# What does a two-helix binder need from a bacterial CBS domain protein?

The target is a CBS domain-containing protein from bacteria, possibly one domain of a longer chain. The binder is a 73-residue minibinder. No binding was measured here: the structures and the outcomes alike are computed predictions.

Target sequence: MNVLDPVKSIMTTKLITVSTGDKLTAVKEIFDNNRIHHVPVVRYKELVGIISKTDFMHFLRGFNRNQEDRFVNEARMRAYNVEDIMTKGIAKLSPDDRINVALEVFLENRFHAVPVVSENGELEGILTTFDIIKAIAATKVTPEEILESKKQH

Starting design: DIYQLEQWLRAIEILFRIIEKQFKRYKKRGKDEDDDWFDFDDDDEEMYRLAKRLFRLYKELKKLLNRLKRQRR

How does the starting design sit? Its two helices lie against two target helices, one running through N100 to L107 and the other from T129 to E148, and beside the target's first residues, M1 to L4. From binder helix 1, W8 covers the target's M1, N2, V3, I136 and I146, while L15 rests on L103, I132 and I133. R10 forms a salt bridge with E104. From binder helix 2, L50 covers F130, I133, K134 and A137, and L61 and L64 meet P143. The loop between the helices reaches T54 and H112. This design is the first reference.

## 1. Q7H, D36E, E46R and R67Y

What happens when four scattered positions change together? In the reference, helix 1's Q7 touches the target's L4 and hydrogen-bonds to N100. Loop residue D36 hydrogen-bonds to T54, helix 2's E46 lies on F130, and R67, near the end of helix 2, has no steady contact.

Predicted binding is about the same, so the reference stays. H7 keeps L4 but loses N100, E36 loses T54, R46 still covers F130, and Y67 gains K150. Elsewhere, the contacts of Q4 with K150 and D43 with R35 disappear. The gains and losses may simply offset each other.

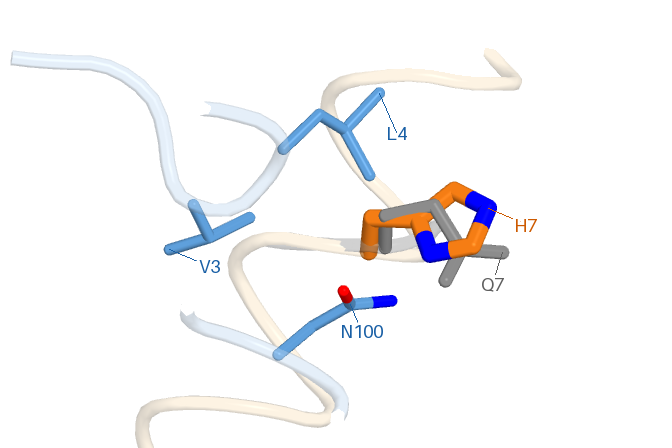
Close-up of Q7H, with the old side chain gray, the new one orange and the target's V3, L4 and N100 blue. Dashes in these pictures mark polar contacts in a single prediction; only those that persist from model to model count as bonds in the text.

## 2. I18M, W37S, F38L and E60Y

Can helix 1 take a flexible methionine at position 18 while the loop and helix 2 also change? I18 covers the target's F106 and T129. W37 packs on H112 and hydrogen-bonds to T54 through its backbone, F38 has no steady contact, and E60 only grazes P143.

Computed binding hardly moves, and the reference is kept. M18 holds both of its neighbors, as expected of one nonpolar side chain replacing another. S37 loses its contacts, L38 brushes H37, and Y60 settles on P143.

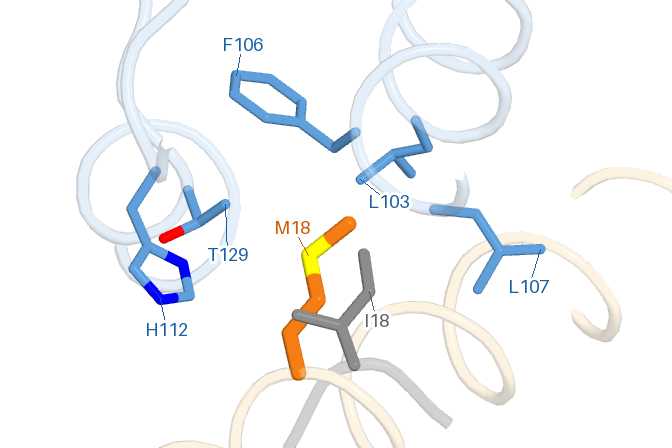
Close-up of I18M beside the target's L103, F106, L107, H112 and T129.

## 3. D1Y, R10K, I14F and L61Y

Do larger rings suit positions 14 and 61? In the reference, I14 on helix 1 lies against the target's L103, E104 and L107, and L61 on helix 2 packs on P143. R10 pairs with E104, and D1 lightly touches L147 and K150.

Predicted binding is weaker, and the reference stands. The model gives no reliable placement for this design, so its new contacts can't be read. The added bulk may fit poorly, but four mutations arrive together and none can be singled out.

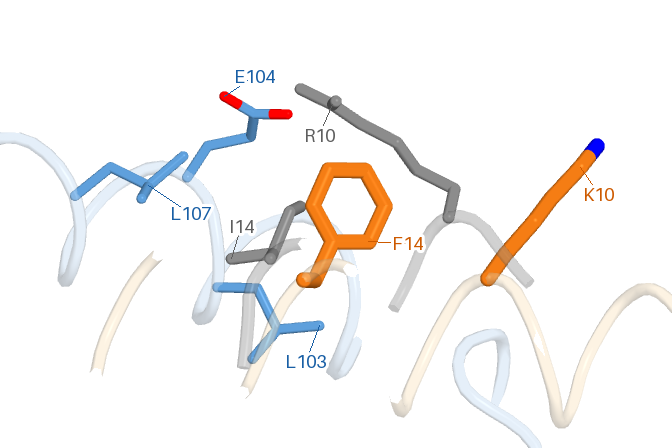
Close-up of I14F and R10K beside the target's L103, E104 and L107.

## 4. Y3M and L61E

What if position 61 carries a negative charge? L61 packs on the target's P143, and Y3, near the start of helix 1, makes only light contact with L4 and R98.

Computed binding goes down, so this design is dropped. Again the pose is too uncertain to show what the new side chains touch. A charge facing a nonpolar proline is a plausible cost, though Y3M could share the blame.

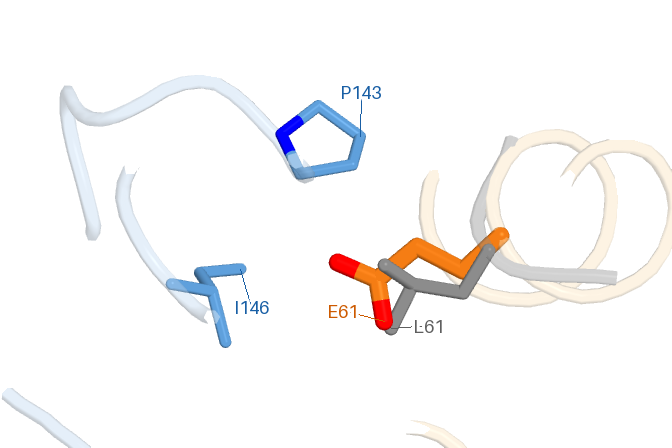
Close-up of L61E, laid onto the earlier design's pose, beside the target's P143 and I146.

## 5. A11L and E60D

Is there room for a larger side chain at position 11? The small A11 on helix 1 sits against the target's V3. E60 on helix 2 skims P143.

The prediction is weaker binding, and the reference remains. No dependable pose comes with it. Leucine may be too big for a place that alanine fills, but E60D changes at the same time, so this stays a guess.

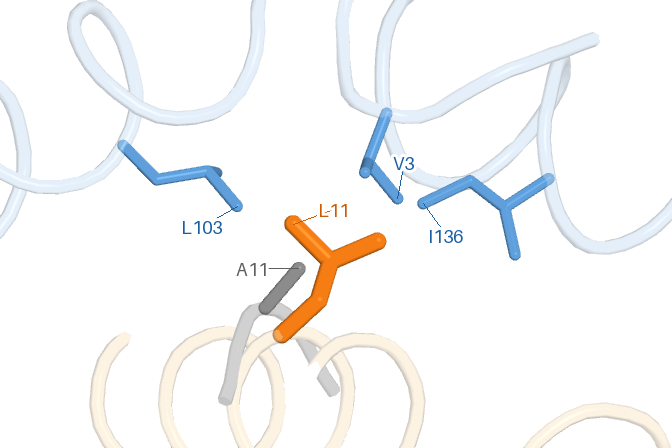
Close-up of A11L beside the target's V3, L103 and I136.

## 6. Y3M and L50E

Can glutamate replace a leucine in the middle of helix 2? L50 covers the target's F130, I133, K134 and A137. Y3 has only its light touch on L4 and R98.

Predicted binding is weaker here too, and the reference does not change. The contacts can't be trusted in this model either. K134 might welcome a negative charge, but F130, I133 and A137 offer it nothing, which may explain the loss. Y3M remains a possible contributor.

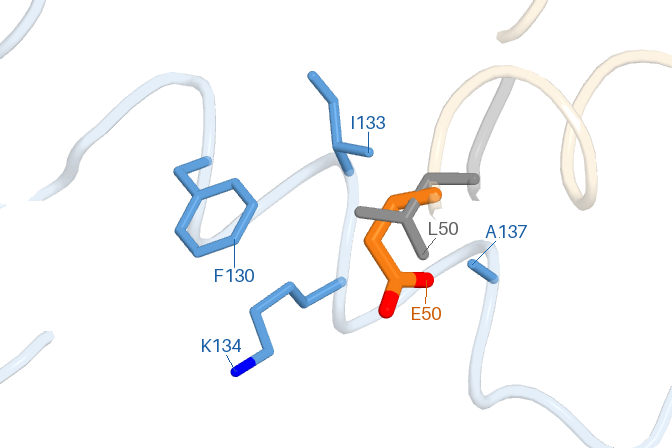
Close-up of L50E beside the target's F130, I133, K134 and A137.

## 7. I18F and L64V

What does an aromatic ring do at position 18? I18 lies on the target's F106 and T129, while L64, late in helix 2, packs on P143.

Computed binding goes up, and this design becomes the new reference. F18 keeps both old neighbors and adds L107 and H112. V64 keeps P143 and adds L147. Some contacts are lost: Q4 with K150, I14 with E104, and K21 with the backbone of L107. The larger ring's wider reach probably helps, but the two mutations are not separated.

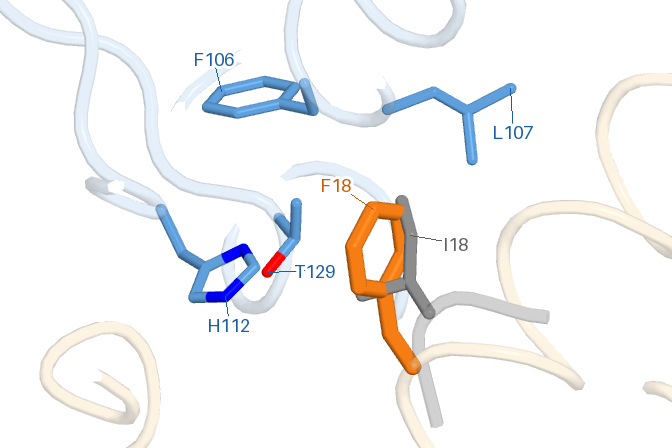
Close-up of I18F beside the target's F106, L107, H112 and T129.

## 8. Y3W

Does a larger aromatic side chain do more at position 3? Y3 lightly touches the target's L4 and R98, and this time it changes alone.

Predicted binding is stronger, so Y3W is carried forward. W3 packs firmly on L4 and H153. Nearby, D1 gains a backbone-to-backbone hydrogen bond with I146, Q4 hydrogen-bonds to the backbone of K151, and L5 packs on I146. Tryptophan's size likely lets it cover target surface that tyrosine only grazed.

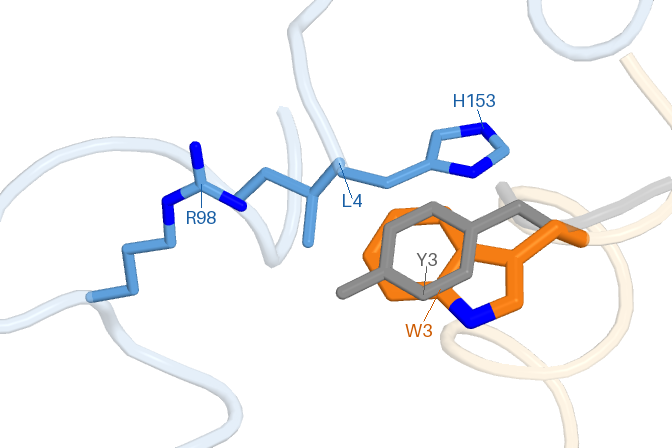
Close-up of Y3W beside the target's L4, R98 and H153.

## 9. D1S, Q4L, R25E and L54I

Can the binder trade polar contacts for nonpolar ones near its start? Q4 hydrogen-bonds to the target's N2 and S149 and to the backbone of K151, and it packs on L4 and S149. D1 bonds to H153 as well as to the backbones of I146 and L147. R25 in the loop touches nothing steadily, and L54 on helix 2 packs on I136.

Computed binding rises again, and all four mutations join the reference. The binder's new L4 gives up those hydrogen bonds and packs on the target's L4 and I146. S1 keeps only the backbone bonds, E25 still has no steady contact, and I54 now covers I133, I136 and A137. Added nonpolar contact may outweigh the lost hydrogen bonds, but no single mutation earns the credit.

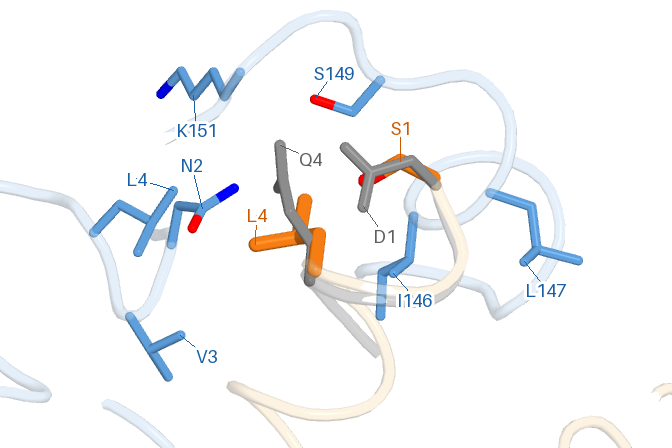
Close-up of Q4L and D1S beside the target's N2, V3, L4, I146, L147, S149 and K151.

## 10. K21R and L61S

What if the leucine at position 61 becomes a small polar serine? L61 now packs on both P143 and I146 of the target. K21, toward the end of helix 1, has no steady contact.

Predicted binding is weaker, and the reference is unchanged. S61 keeps P143 but loses I146. R21 only brushes F106, N109 and H112. W8 also loses N2 and V141, and I54 loses I136. Less nonpolar contact is a likely reason.

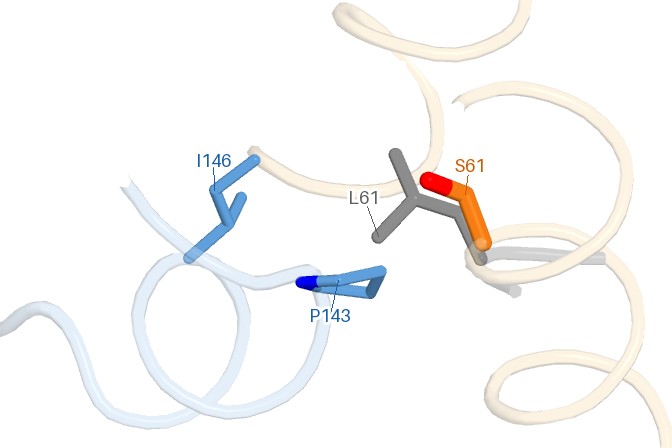
Close-up of L61S beside the target's P143 and I146.

## 11. W8Y, L15M, R53K and E60A

Can tyrosine stand in for the tryptophan at position 8? W8 covers the target's M1, N2, V3, I136, T139, V141 and I146. L15 packs on L103, I132, I133 and I136, R53 on A137, and E60 on P143.

Computed binding goes down by a large margin, and the reference holds. Y8 gains a hydrogen bond to the backbone of M1 but packs only on N2, V3 and I146. M15 loses L103, while K53 and A60 keep just light contact. The smaller ring's reduced coverage is a strong suspect, though it is not isolated.

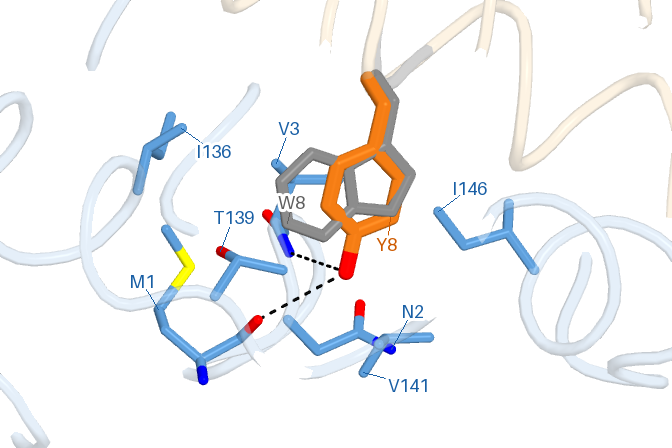
Close-up of W8Y beside the target's M1, N2, V3, I136, T139, V141 and I146.

## 12. W3E, L15A, I19V and L50A

How much trimming can the nonpolar surface take? W3 packs on the target's L4, Q152 and H153. L15 covers L103, I132, I133 and I136, I19 lies on I133, and L50 covers F130, I133, K134 and A137.

Predicted binding is far weaker, so none of this is kept. E3 has no steady contact. A15 and A50 make only faint ones, while V19 holds I133. Swapping a large aromatic for a charge probably hurts, but this design can't divide the loss among its mutations.

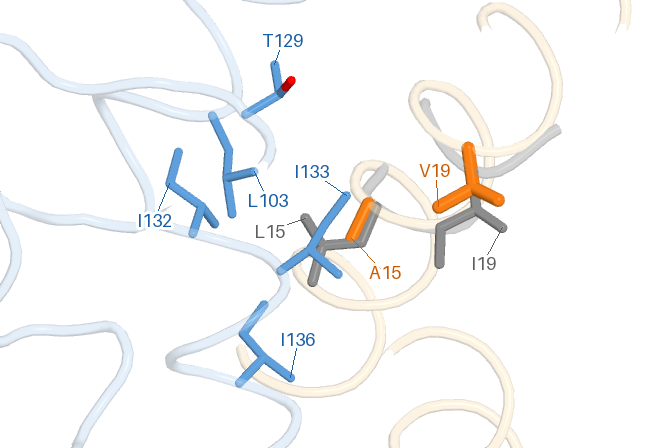
Close-up of L15A and I19V beside the target's L103, T129, I132, I133 and I136.

## 13. I2L

Does the shape of a nonpolar side chain matter at position 2? I2, at the start of helix 1, just reaches the target's L147.

There is no real change in computed binding, and the reference stays. L2 makes the same slight contact. S1 gains a hydrogen bond to the backbone of K151, while E60 loses P143. Two similar side chains at the edge would be expected to behave alike.

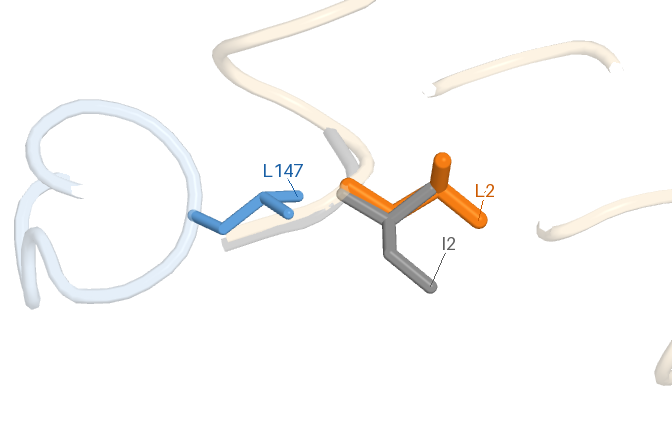
Close-up of I2L beside the target's L147.

## 14. I2L and K21R

And if arginine at position 21 joins that mutation? I2 has its slight contact with the target's L147, and K21 has no steady one.

Predicted binding stays level, and the reference is retained. L2 still grazes L147, and R21 barely reaches N109. F18 gains L103, W37 gains F56 and L60, and E60 loses P143. K21R keeps the positive charge, which fits the small effect.

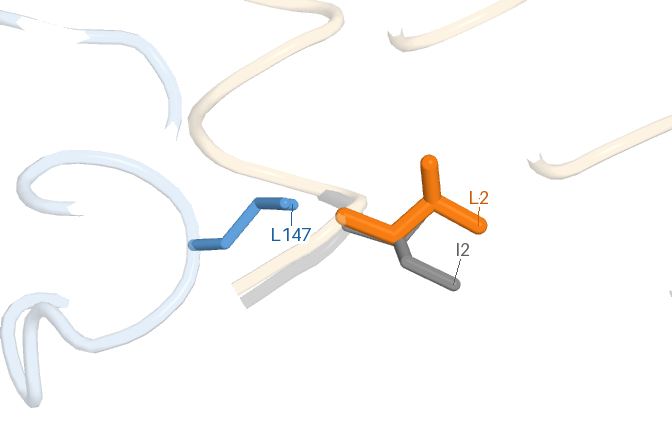
Close-up of I2L beside the target's L147.

## 15. L15A, F18L, L50A and E60A

Can four contact residues shrink at once if W3 and W8 stay? L15 covers the target's L103, I132, I133 and I136. F18 covers F106, L107 and T129, L50 covers F130, I133, K134 and A137, and E60 packs on P143.

Computed binding comes out about even, and the reference is not replaced. L18 keeps all its neighbors, but the three alanines make only light contact. I14 regains E104, R17 packs on L107, and K21 hydrogen-bonds to the backbone of N109. These gains may compensate, though the contacts alone don't fully explain so mild a result.

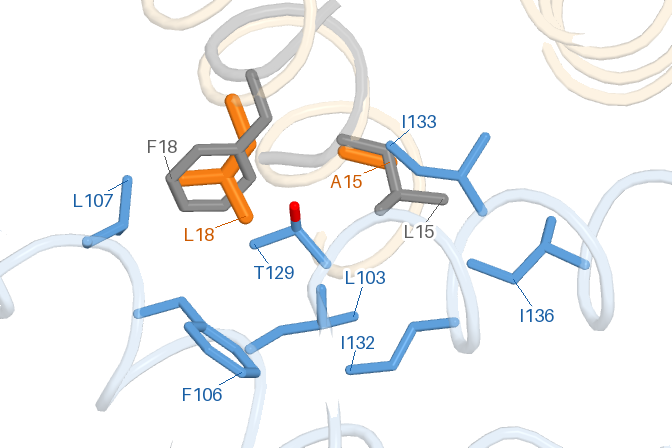
Close-up of F18L and L15A beside the target's L103, F106, L107, T129, I132, I133 and I136.

## 16. W8Y, R17M, F18Y and V64Q

What if W8Y comes with different partners? W8 has its broad contact with the target's M1, N2, V3, I136, T139, V141 and I146. R17 skims L107, F18 covers F106, L107 and T129, and V64 packs on P143.

Predicted binding is much weaker, and the reference remains. Y8 hydrogen-bonds to the backbone of M1 but packs only on V3 and I146. M17 gains L107, Y18 trades L107 for H112 and a bond to the backbone of F111, and Q64 keeps P143. The shrunken contact at position 8 is again the likeliest cause, not a proven one.

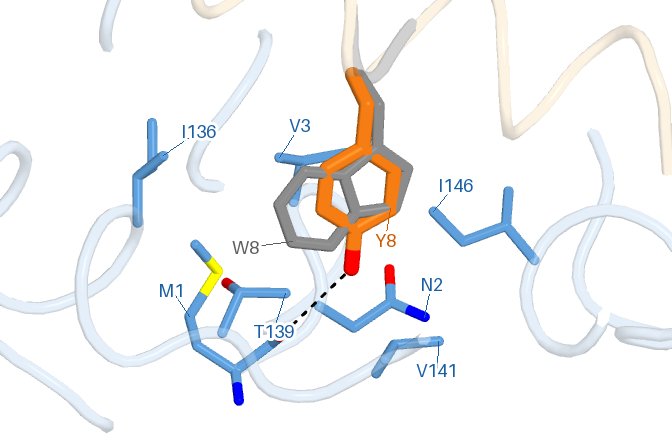
Close-up of W8Y beside the target's M1, N2, V3, I136, T139, V141 and I146.

## 17. W3L

Is any nonpolar side chain enough at position 3? W3 packs on the target's L4, Q152 and H153, and nothing else changes.

It seems not: computed binding drops sharply, and the reference keeps its tryptophan. L3 has no steady contact at all. Leucine is nonpolar but smaller and not aromatic, so it probably can't cover the same surface.

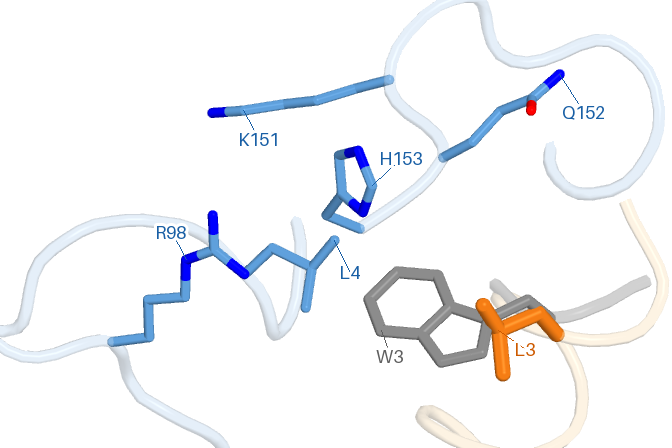
Close-up of W3L beside the target's L4, R98, K151, Q152 and H153.

## 18. L61S

What does serine do at position 61 without K21R? L61 packs on the target's P143 and I146.

Predicted binding is weaker, and the reference stays as it was. S61 keeps P143 and loses I146, while W8 loses M1, N2 and V141. I2 gains L147. With the mutation isolated, the loss of a nonpolar side chain is the likely reason.

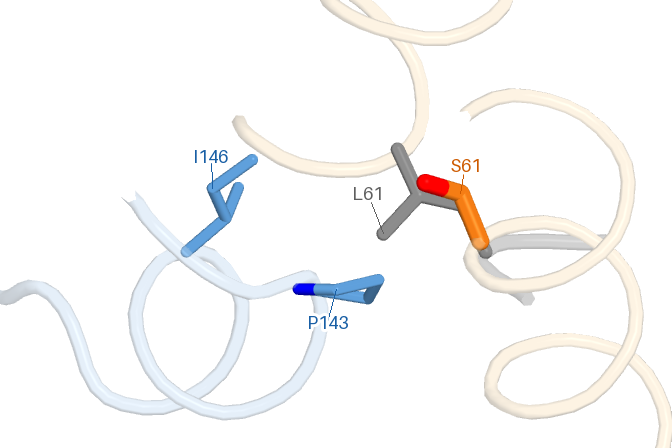
Close-up of L61S beside the target's P143 and I146.

## Which design comes out on top?

The best is the reference set by D1S, Q4L, R25E and L54I, on top of I18F, L64V and Y3W. Its predicted binding is far stronger than the starting design's, and its modelled interface is confident.

Final design: SIWLLEQWLRAIEILFRFIEKQFKEYKKRGKDEDDDWFDFDDDDEEMYRLAKRIFRLYKELKKVLNRLKRQRR

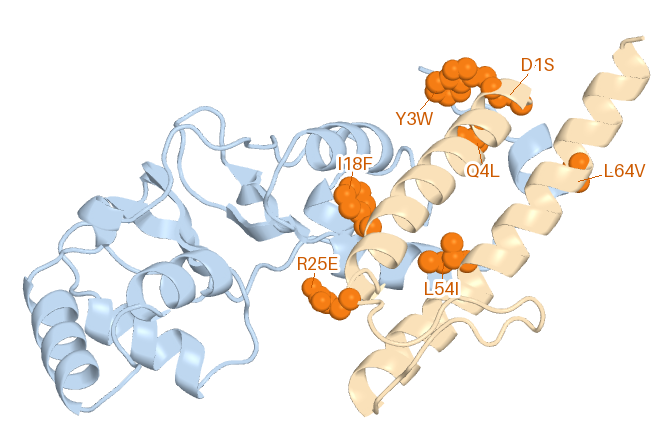
The whole final complex, with the target pale blue, the binder pale orange and the side chains that differ from the start shown as orange spheres.

## What does this target want from a binder?

Mostly, the predictions favor broad nonpolar contact along both helices. Position 3 is the clearest case: tryptophan beats tyrosine and leucine in single changes, reaching the target's L4 and its tail around H153. Position 8 also seems to want tryptophan, since both designs with tyrosine there fall far behind, though never with that change alone.

Position 61 favors leucine against P143 and I146. Serine alone weakens the prediction, and glutamate and tyrosine appear only in weaker designs. Position 18 accepts several nonpolar side chains, and phenylalanine is part of the best design. Leucine at position 4 and isoleucine at 54 belong to a winning set, so their separate worth is unknown.

Positions 15 and 50 fill nonpolar surface, yet alanine at both is tolerated in one combination, so leucine there is sensible rather than proven essential. A charge at 50 looks risky, as does extra bulk at 11, though neither was tested alone. R10 is worth keeping for its salt bridge with E104.

What should be avoided? Above all, losing the tryptophan at 3 or putting a polar side chain at 61. Edge positions such as 2 and 21 look forgiving, so similar swaps there are expected to change little.